Mutating a minibinder against an OmpH family protein

The target is an OmpH family outer membrane protein from Spirochaetota.

Target sequence: MKKITAALIFLVSAAFFAGAEQLTRVGVIDLSAIVSSYFKESQAWREVDDMSQQFEAEKQSILNEIDQLEYRKIDARNRGNDNEALRLDNEIFNRKNYLQEFTRIKSSQISKKKDSLLESPTFLAELLTEIQYIAETKGFSLILRSKDPDLLWWNQEVDVTNDVLKRLREKSGKR

Starting binder sequence: MNYSEANAKVQELQYRYLKVAVEATFKKEFGDLTEEEEEEVKKEEDYLADEILQAKIEKQRLKEEEEEEEEEE

All structures and binding changes here are computed by a model, not measured.

1. Q: What happens when binder leucine 18 is mutated to valine? A: The candidate scores level with the starting design, which remains the parent. Leu18, in the first helix, rests against target Leu127 and Leu128. The shorter valine only grazes them, so a snug fit here seems dispensable in this parent.

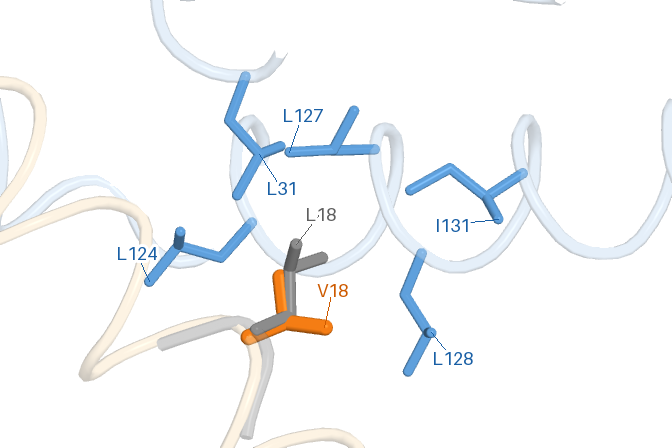
Leucine 18 (gray) to valine (orange), with target residues including Leu127 and Leu128 in blue. Each close-up shows one of several predicted models, with close polar atoms joined by dashes; the text goes by what most predictions agree on, which may be fewer bonds.

2. Q: What about tyrosine 17 to lysine, leucine 18 to glutamate and valine 22 to isoleucine together? A: The candidate comes out far behind in the prediction and is dropped. The model cannot place it reliably. A charge facing target Leu127 and Leu128 is a plausible cause, but the glutamate is not tested alone.

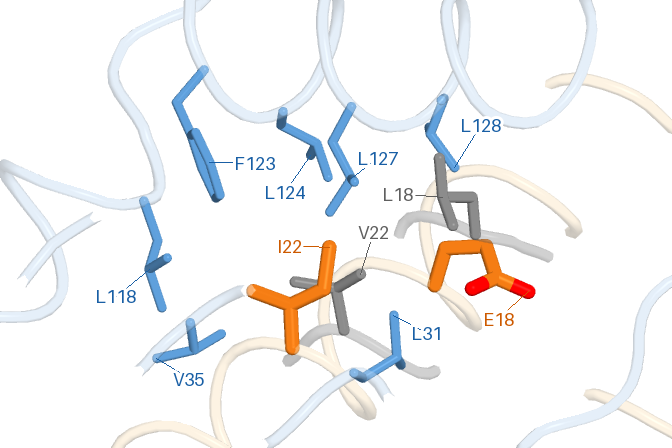
Valine 22 to isoleucine and leucine 18 to glutamate, near target Phe123, Leu124, Leu127 and Leu128.

3. Q: How does valine 22 to isoleucine fare alone? A: It scores about the same, and the parent stays. Isoleucine keeps target Phe123 and Leu124 and also reaches Leu31, Val35 and Leu127, while binder Glu23 leaves target Leu118. The wider hydrophobic contact brings no net gain.

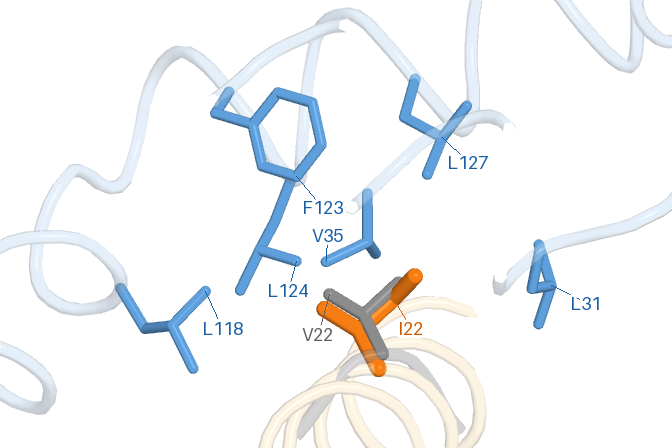
Valine 22 to isoleucine, among target Leu31, Val35, Phe123, Leu124 and Leu127.

4. Q: What does phenylalanine 30 to isoleucine do? A: The candidate scores below the parent and is set aside. Phe30 lies against target Ser36, Phe39, Lys40 and Trp45, and makes a backbone hydrogen bond to target Lys114. With isoleucine, the binder's placement becomes uncertain, suggesting that a ring suits this partly aromatic patch better.

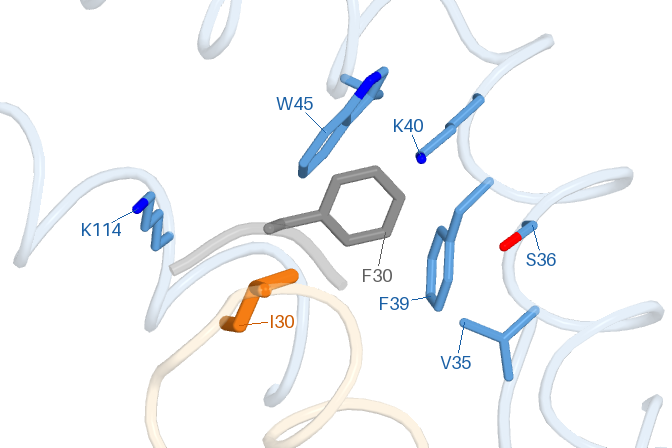
Phenylalanine 30 to isoleucine, beside target Phe39, Trp45 and Lys114.

5. Q: And phenylalanine 26 to leucine? A: This candidate comes out far ahead in the prediction and becomes the parent. Leucine retains target Val35, Phe39 and Leu118 but gives up Lys114 and Leu117. Binder Gln14, Leu18 and Val22 gain target Leu128, Leu31 and Val35 respectively, while binder Phe30 loses target Ser36, Phe39 and Lys40. The smaller side chain may let the first helix settle better along the hydrophobic surface.

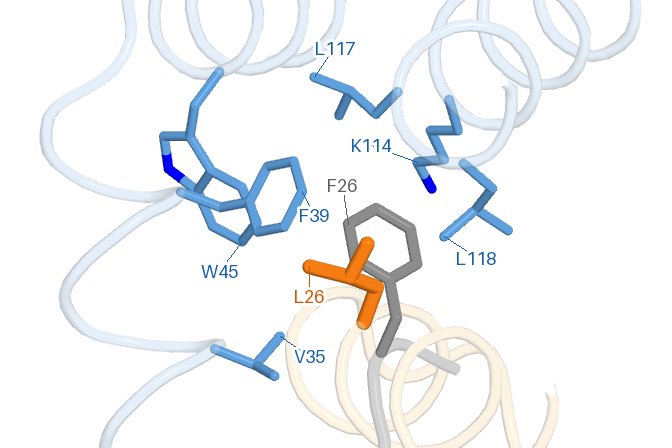
Phenylalanine 26 to leucine, near target Val35, Phe39 and Leu118.

6. Q: What follows from glutamine 14 to arginine, leucine 26 to proline and aspartate 46 to asparagine? A: By the model, this candidate is far less likely to bind, so the parent stands. Gln14 touches target Leu128 in the parent, Leu26 meets target Val35, Phe39 and Leu118, and Asp46 has no stable partner. No dependable arrangement emerges after mutation. Proline may disrupt the first helix, though its effect is not isolated.

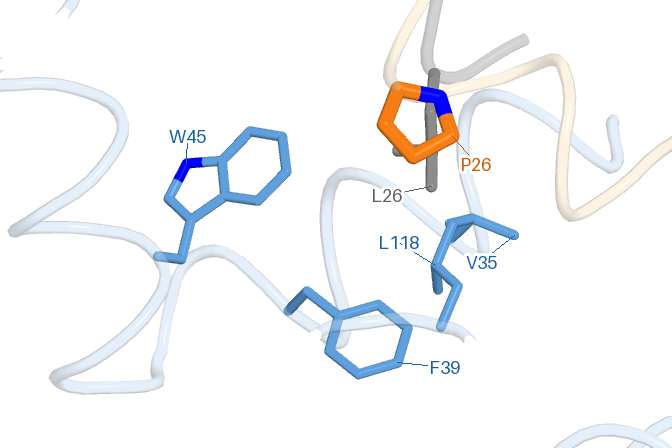
Leucine 26 to proline, near target Val35, Phe39 and Leu118.

7. Q: What is the effect of threonine 25 to isoleucine? A: The candidate scores above the parent and replaces it, carrying Leu26 along. Isoleucine preserves threonine's contacts with target Ser32 and Val35 and adds Leu31. Trading a hydroxyl for more hydrocarbon probably suits these mostly nonpolar neighbours.

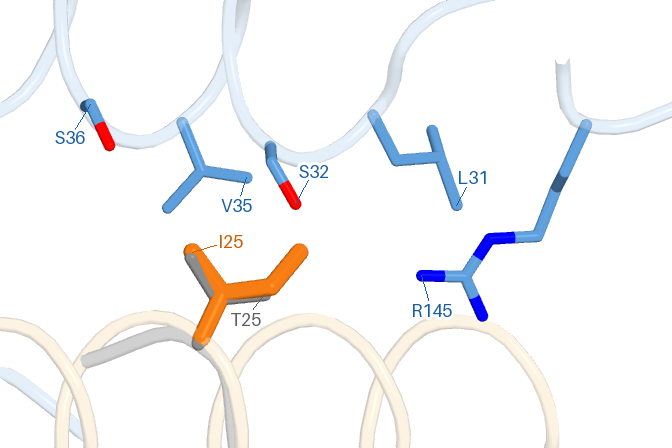
Threonine 25 to isoleucine, beside target Leu31, Ser32 and Val35.

8. Q: How do isoleucine 25 to leucine, leucine 26 to methionine and glutamate 29 to glutamine fare? A: The combination is inferior by the score and is not kept. Position 25 has the same partners. Met26 gains target Leu117 but loses Val35 and Trp45. Gln29 touches target Ser36 and Trp45, without glutamate's hydrogen bond to Ser36 or salt bridge to Lys40. Any of these mutations could contribute.

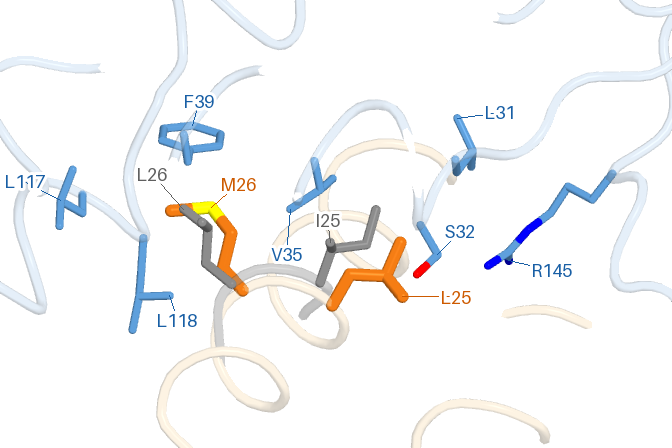
Leucine 26 to methionine and isoleucine 25 to leucine, near target Leu31, Val35, Phe39 and Leu118.

9. Q: What about glutamate 29 to tyrosine? A: It comes out behind in the prediction, and Glu29 stays. Tyrosine leans on target Lys40 and Trp45, losing the salt bridge to Lys40 and the hydrogen bond to Ser36. The ring may fit poorly beside that serine.

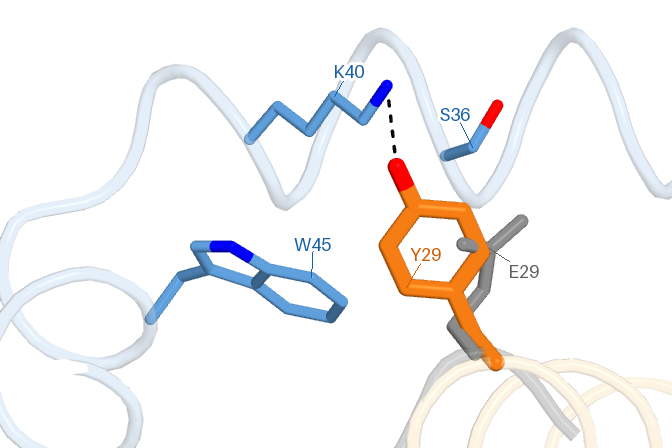
Glutamate 29 to tyrosine, with target Ser36, Lys40 and Trp45.

10. Q: What does leucine 18 to phenylalanine do? A: The candidate scores far below the parent and is discarded. Both side chains meet target Leu31, Leu127, Leu128 and Ile131. However, binder Gln14 loses target Leu128 and Gln132, and binder Tyr17 loses target Arg145, although binder Glu29 gains packing against target Ser36. The bulky ring may pry this stretch of helix away.

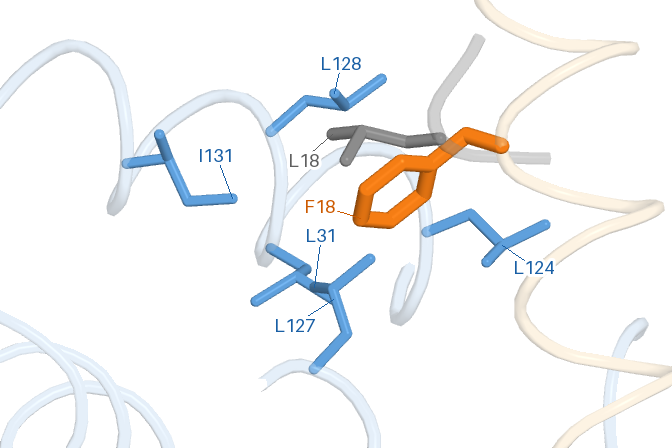
Leucine 18 to phenylalanine, among target Leu31, Leu127, Leu128 and Ile131.

11. Q: And glutamate 29 to aspartate? A: The prediction is essentially unchanged, and the parent stays. Aspartate keeps the hydrogen bond to target Ser36 and the contact with Trp45. The salt bridge to target Lys40 disappears, so it appears to matter little.

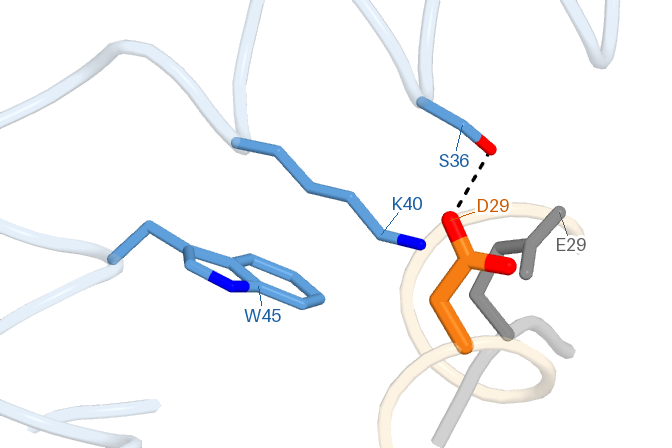
Glutamate 29 to aspartate, with target Ser36, Lys40 and Trp45.

12. Q: How does glutamine 11 to tryptophan fare? A: It roughly ties with the parent and is not adopted. A hydrogen bond to target Gln132 gives way to nonpolar contact with target Ala125 and Leu128, apparently an even trade.

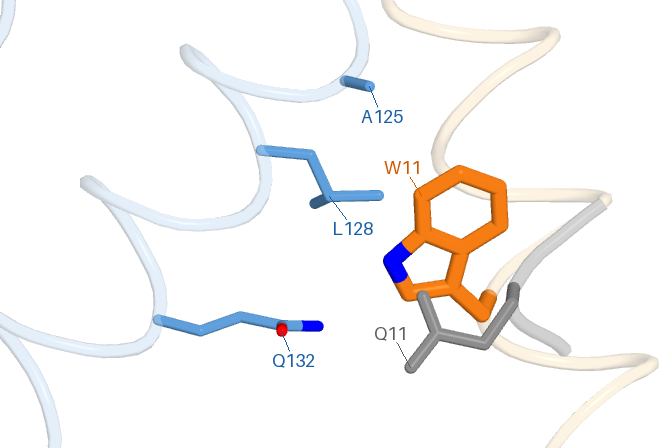
Glutamine 11 to tryptophan, near target Ala125, Leu128 and Gln132.

13. Q: What does valine 22 to isoleucine do now that the parent carries Ile25 and Leu26? A: The candidate is inferior by the score, so Val22 remains. Isoleucine keeps target Val35 and Leu124 but swaps Phe123 for Leu127, and binder Leu18 loses target Ile131. The same mutation is neutral in candidate 3, which suggests that the repacked interface has less spare room.

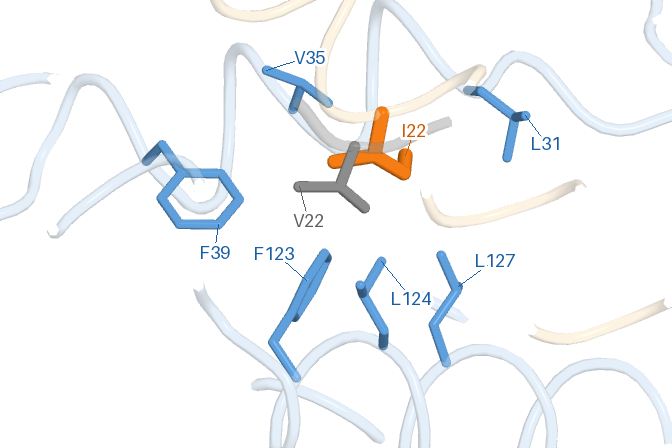
Valine 22 to isoleucine, among target Val35, Phe123, Leu124 and Leu127.

14. Q: What about isoleucine 25 to phenylalanine? A: The model rates this candidate less likely to bind, and Ile25 is retained. The ring keeps target Ser32 and Val35 but shifts from Leu31 to Ser36, which loses its hydrogen bond with binder Glu29. Phenylalanine may be too large to tuck in as isoleucine does.

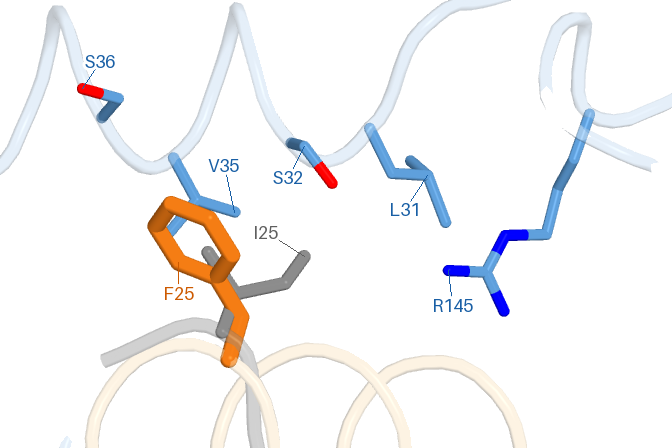
Isoleucine 25 to phenylalanine, beside target Leu31, Ser32, Val35 and Ser36.

15. Q: What follows from leucine 18 to tyrosine, phenylalanine 30 to valine and glutamate 45 to lysine? A: The candidate falls far behind in the prediction and is dropped. The binder sits differently. Of leucine's hydrophobic partners, Tyr18 keeps only target Leu128, also hydrogen bonding to its backbone. Position 30 moves from target Trp45, Val48, Lys114 and Leu117 to Ser32, Val35 and Leu118. In the binder's second helix, Lys45 loses glutamate's salt bridge to target Arg145. No single mutation can be blamed.

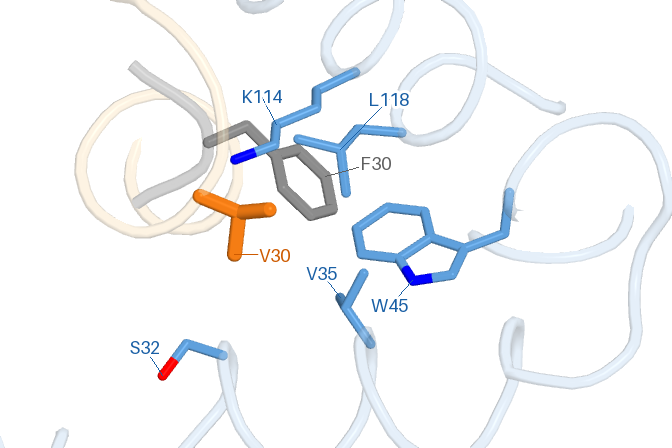
Phenylalanine 30 to valine, with the old binder laid onto the new pose, near target Ser32, Val35, Trp45 and Leu118.

16. Q: How do leucine 18 to isoleucine, phenylalanine 30 to histidine and aspartate 32 to histidine fare? A: Together they score far below the parent, which stays. Ile18 loses target Leu128 and Ile131, His30 loses target Val48 and Leu117, and loop residue His32 lacks aspartate's salt bridge to target Lys114. Binder Tyr17 also leaves target Arg145. These losses may add up, but their shares are unknown.

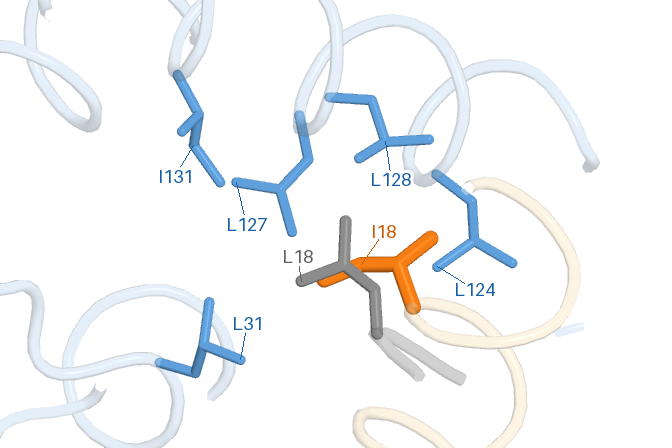
Leucine 18 to isoleucine, among target Leu31, Leu127, Leu128 and Ile131.

17. Q: What about glutamate 23 to arginine, glutamate 29 to leucine and lysine 42 to aspartate? A: The candidate is superior by the score and becomes the parent. Arg23 rests on target Leu118, which glutamate only brushes. Leu29 gives up glutamate's polar bonds but lies against target Ser36 and Trp45. Position 42, previously without a stable partner, forms a salt bridge with target Lys147, as does binder Glu45. Better charge matching may help, though no mutation can be credited alone.

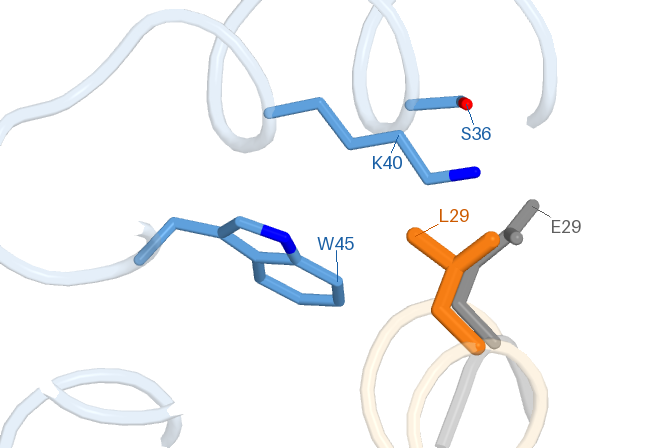
Glutamate 29 to leucine, with target Ser36, Lys40 and Trp45.

Candidate 17 is the best design overall, far ahead of the start in the prediction and with a confidently modelled interface. It carries Arg23, Ile25, Leu26, Leu29 and Asp42.

Final binder sequence: MNYSEANAKVQELQYRYLKVAVRAILKKLFGDLTEEEEEEVDKEEDYLADEILQAKIEKQRLKEEEEEEEEEE

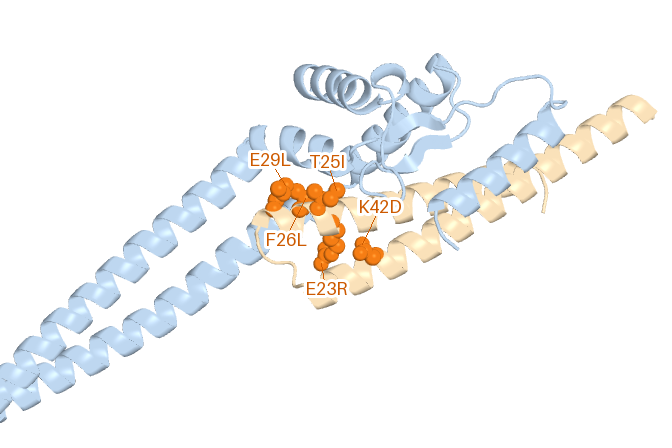
The final complex, with the target pale blue, the binder pale orange and the mutated side chains as orange spheres.

The predictions favor a binder helix with a hydrophobic face of moderate bulk. Binder Leu18, Val22, Ile25 and Leu26 cover target Leu31, Val35, Phe39 and the nonpolar residues from Leu118 to Ile131. Leucine at 26 and isoleucine at 25 give the clearest gains, while position 30 appears to prefer phenylalanine beside target Trp45. Position 29 accepts glutamate or aspartate and, in combination, leucine, all of which contact target Ser36 and Trp45.

Around this core, the favored design pairs binder Asp32, Asp42 and Glu45 with target Lys114, Lys147 and Arg145, though none of these positions is tested alone. The predictions argue against aromatic rings at 18, 25, 26 and 29, isoleucine at 30, and isoleucine at 22 once Ile25 and Leu26 are present. A charge at 18 and proline at 26 also look unfavorable, on the weaker evidence of combined mutations.